Engineer: A phenylalanine on a strand of the target, a BrnT family toxin from Mycobacteriaceae, meets all three binding loops of this nanobody.

Target: MAMIWDTDRDEHLARHGVTIAQAEEALADPDRVVFIPDYKSKSGRSIRTIGFSSSFGDVLAVFTVQFEGDVYGLTAFRADKRDRGHYIEGGY

Starting nanobody: QLQLVESGGGLVQAGGSMRLSCAASRNISLYIVGWHRQAPGKQRELVAKILLDDTYYADSVKGRFTISRDNTKNTVYLQMNSLKVEDTAVYYCAARNKLTGETYWGQGTQVTVSS

What surrounds it?

Analyst: That is target F52, which shares the site with the acidic D31 and D58 and a helix bearing R84, Y87, I88 and E89. Numbering is sequential along each chain, not by antibody convention. All structures and outcomes here are computed predictions, not measurements. Each mutant is built on the best design so far, the parent sequence.

Engineer: Is the nanobody mutant L30M, Y56R, K98V a gain or a loss for binding?

Analyst: A large predicted loss. In the parent sequence, L30 lies against target F52, and Y56 against target I88 and E89. Binder K98 touches target F52, forms a salt bridge with D31 and hydrogen-bonds to Y87. Valine can make neither polar link, but the mutant has no reliable placement, so its contacts are unknown.

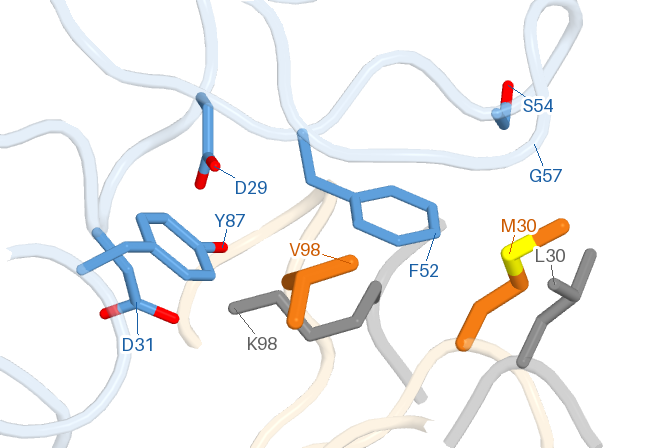
K98V and L30M, with old side chains in gray and new in orange, near target D31, F52 and Y87 in blue. Here and below, any dashes link polar atoms that lie close in one sampled model; the text counts only contacts that most of the models share.

Engineer: Is K98W with L99Y likely to gain or lose affinity?

Analyst: It is expected to lose a lot. Binder L99 only grazes target S54, while K98 pairs with target D31. The new pose is uncertain; lost charge or added bulk could be responsible.

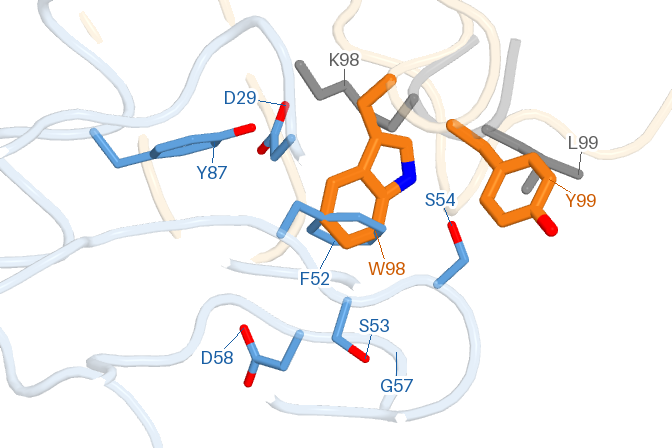
K98W and L99Y, overlaid on the parent pose near target F52, S54 and Y87.

Engineer: How does V33P, L52G, D54F compare with the parent sequence?

Analyst: It is predicted to underperform badly. Glycine removes the side chain resting on target D58, and phenylalanine cannot keep binder D54's salt bridge to target R84. Binder V33 hardly reaches the target, though proline could distort its backbone.

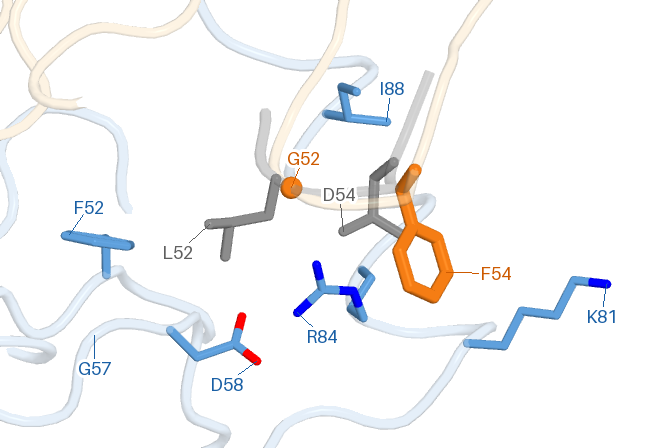
D54F and L52G near target D58 and R84.

Engineer: Is G34I, D54G, L99T a gain or a loss?

Analyst: A heavy loss, as modelled. Binder G34 and L99 make only glancing contacts, so losing the charge that faces target R84 is a plausible cause, though it is not isolated.

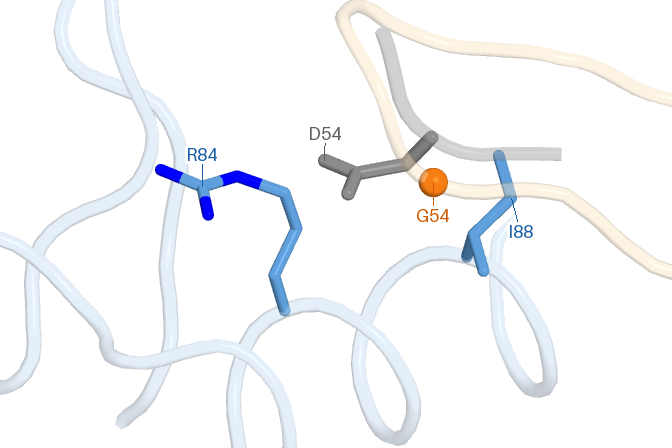
D54G near target R84 and I88.

Engineer: Should L52W with T55R raise or lower affinity?

Analyst: Predicted affinity falls, though less steeply. Binder L52 sits against target D58, and T55 skims target I88. Tryptophan may be too large, or arginine may repel target R84; no dependable pose settles it.

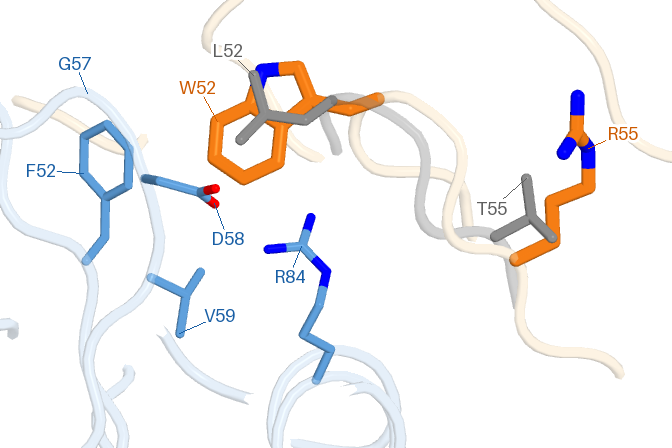
L52W and T55R near target F52, D58 and R84.

Engineer: Evaluate K49R, L52I, Y56G against the parent sequence.

Analyst: It falls far behind in the prediction. Binder K49 hydrogen-bonds to the backbone of target I88 and G90. Arginine keeps the charge but changes the geometry, while glycine removes the ring covering target I88 and E89. Either could loosen the hold on the helix end.

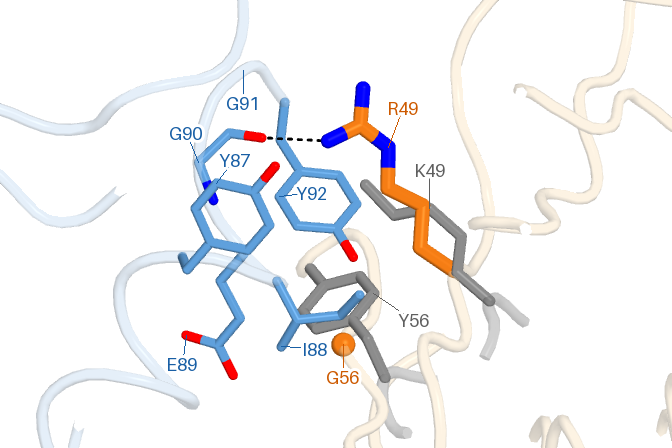
K49R and Y56G near target I88, E89 and G90.

Engineer: Does K49W, L51E, R96N help or hurt binding?

Analyst: It is predicted to hurt greatly. Besides replacing binder K49, it puts a charge where L51 nestles against target F52 and Y87, and removes the arginine paired with target D31. Any of these might suffice.

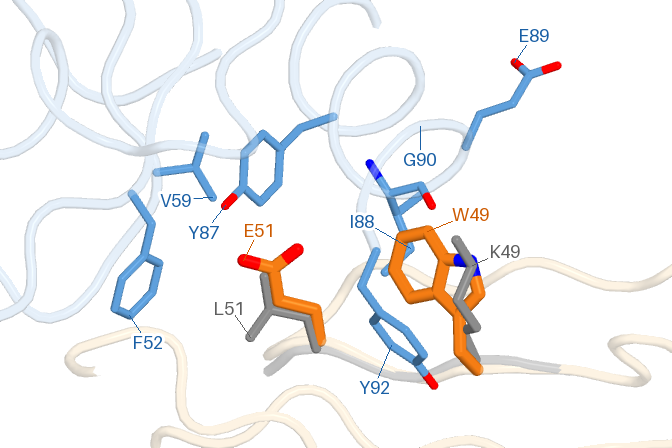
K49W and L51E, overlaid on the parent pose near target F52, Y87 and I88.

Engineer: Is L51V, Y56K, R96K likely to gain affinity or lose it?

Analyst: A sharp drop is expected. Lysine at binder position 96 could in principle still pair with target D31, but valine has less reach toward target Y87, and the Y56 ring is gone. The mutant's placement is too uncertain to apportion blame.

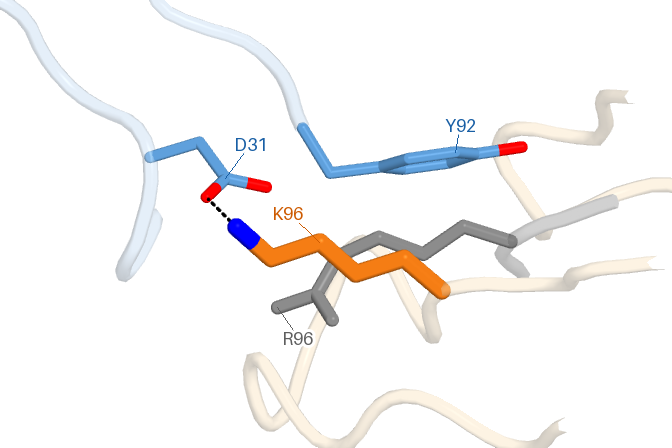
R96K near target D31 and Y92.

Engineer: How does D54F, Y56D, K98P compare?

Analyst: Its computed standing is far lower. The edits remove charged partners of target R84 and D31, and bring an acid close to target E89. Proline may also reshape CDR3, the third binding loop.

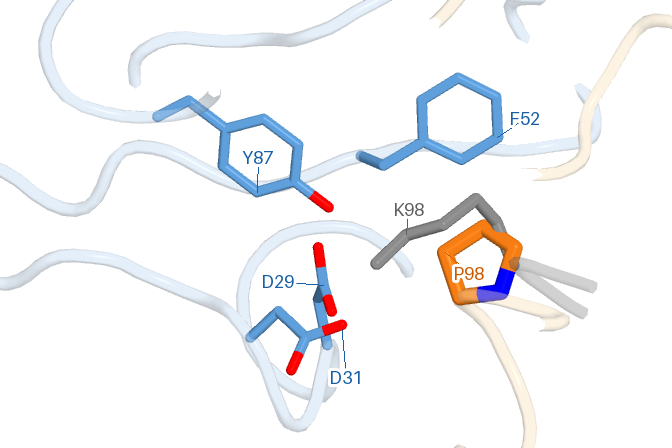
K98P near target D31, F52 and Y87.

Engineer: Gain or loss for G34I with K49S?

Analyst: A large predicted loss. Serine is probably too short to reach the target backbone as lysine does, and isoleucine may crowd the spot where binder G34 brushes target Y92.

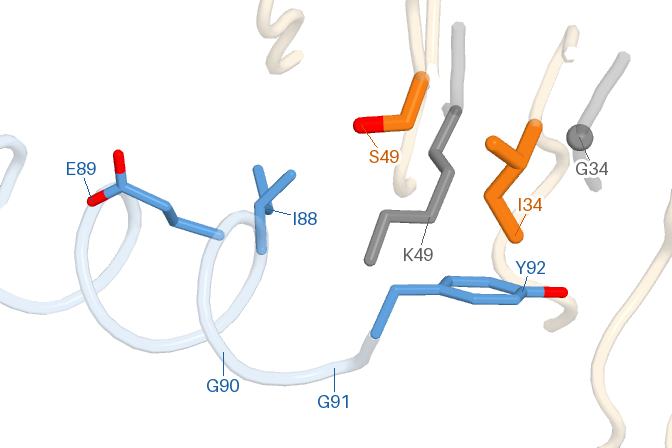
K49S and G34I near target I88, G90 and Y92.

Engineer: Assess the affinity of K98R with L99Y.

Analyst: It is expected to decline. Arginine preserves the charge facing target D31, yet no trustworthy pose emerges. Its shape, or the larger ring near target S54, may fit poorly.

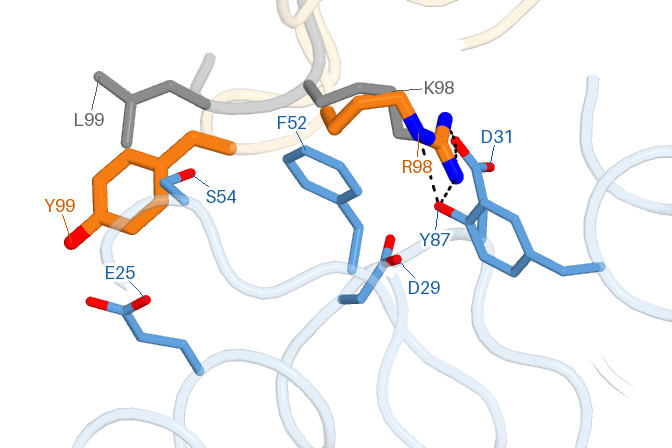
K98R and L99Y near target D31, F52 and S54.

Engineer: Where does I50M, D54W, K98F stand against the parent sequence?

Analyst: Far below it, as modelled. Binder I50 scarcely meets target I88, so suspicion falls on the aromatics, which cannot form the salt bridges to target R84 and D31.

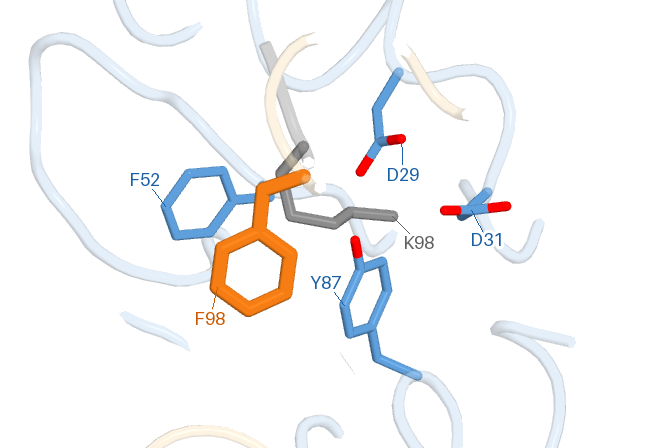
K98F near target D31, F52 and Y87.

Engineer: Is L30Y, L52F, K98L a gain or a loss?

Analyst: A predicted gain, and it becomes the parent sequence. Binder Y30 keeps the contact with target F52, and the binder's own F52 now meets that ring, where leucine lay against target D58. Binder L98 also leans on target F52, giving up lysine's links to D31 and Y87. Elsewhere, binder K49 adds a hydrogen bond to the target Y92 backbone, while I32 leaves target I88 and L51 leaves target F52.

A hydrophobic cluster around the target ring may outweigh the lost polar links, especially as binder R96 still pairs with target D31. No single edit can be credited.

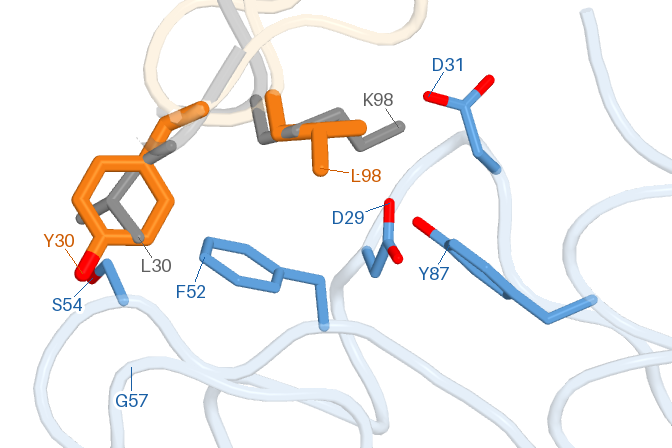
K98L and L30Y near target D31, F52, G57 and Y87.

Engineer: Is S29R with L99I likely to gain or lose affinity?

Analyst: It is expected to gain, and both edits carry forward. Binder position 29 has no stable target contact before or after. In the parent, L99 touches target F52 and S54, whereas I99 here keeps only S54. These contacts do not explain the improvement.

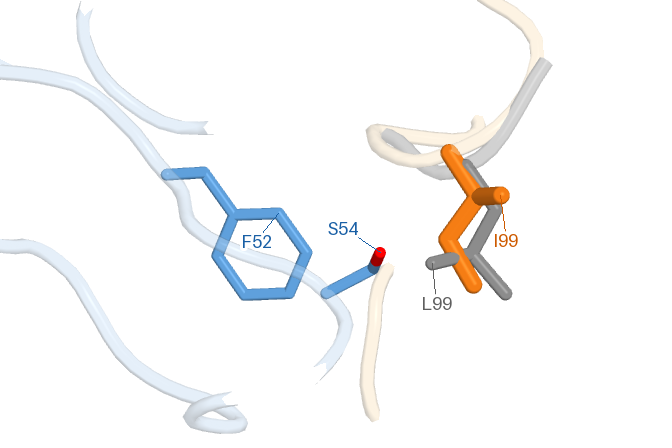
L99I near target F52 and S54.

Engineer: Evaluate the binder edits F52W, R96N, L98Y.

Analyst: The mutant is predicted to underperform severely, so the parent sequence stays. Asparagine forfeits the remaining salt bridge to target D31, and the larger side chains may overcrowd target F52, although the new arrangement is unresolved.

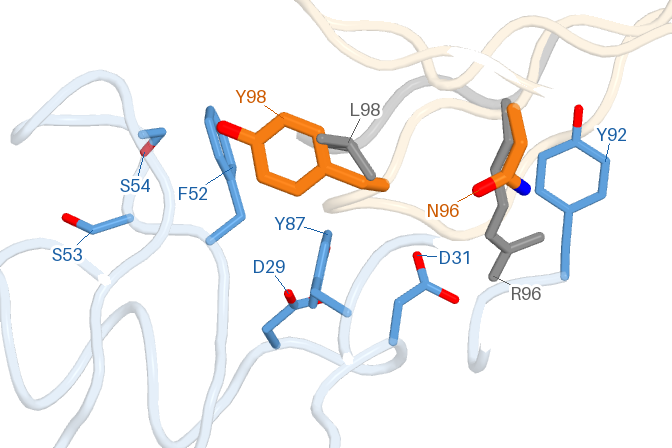
L98Y and R96N, overlaid on the parent pose near target D31, F52 and Y92.

Engineer: Is Y31S, N97D, T103N a gain or a loss?

Analyst: A computed gain, and all three edits are kept. None of these binder positions steadily touches the target in either design, so contacts offer no explanation.

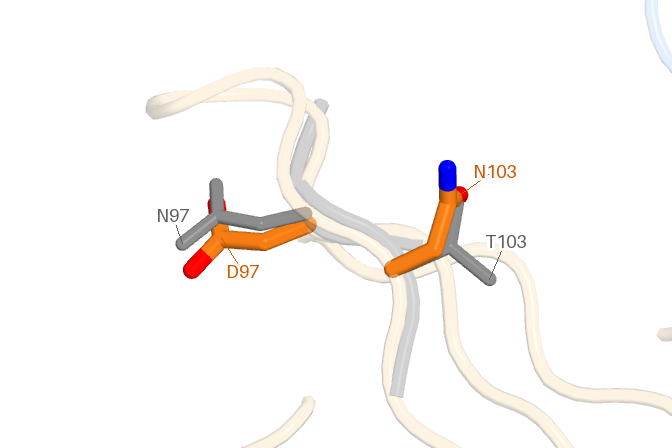
T103N and N97D, with no target residue close enough to draw.

Engineer: Which design is best overall?

Analyst: That last mutant, predicted to be far better than the start, with a confidently modelled interface. It carries S29R, L30Y, Y31S, L52F, N97D, K98L, L99I and T103N.

Final nanobody: QLQLVESGGGLVQAGGSMRLSCAASRNIRYSIVGWHRQAPGKQRELVAKILFDDTYYADSVKGRFTISRDNTKNTVYLQMNSLKVEDTAVYYCAARDLITGENYWGQGTQVTVSS

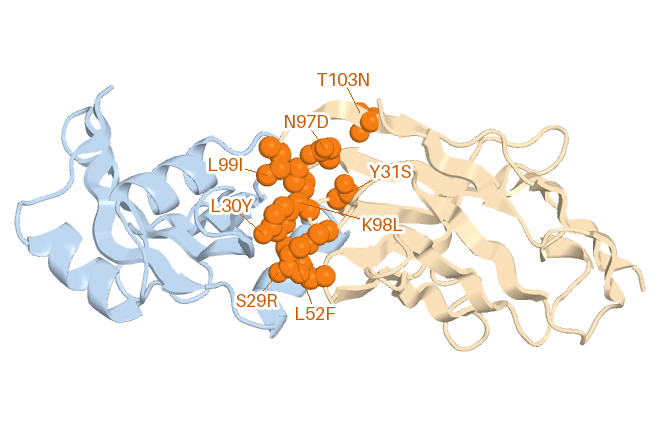
The final complex, with the target pale blue, the binder pale orange and side chains changed from the start as orange spheres.

Engineer: What does this target want from a binder?

Analyst: The predictions favor hydrophobic cover for target F52: aromatics at binder positions 30 and 52, and branched aliphatic side chains at 98 and 99. Around that cluster, they favor keeping binder R96 opposite target D31, and binder D54 opposite target R84. Along the target helix, binder L51 covers Y87, binder Y56 covers I88 and E89, and binder K49 hydrogen-bonds to the I88 backbone.

They disfavor mutants that remove those two salt bridges, replace binder K49, L51 or Y56, or put tryptophan at 52 or an aromatic at 98 or 99. Every mutant combines edits, so each preference for a single position remains an inference.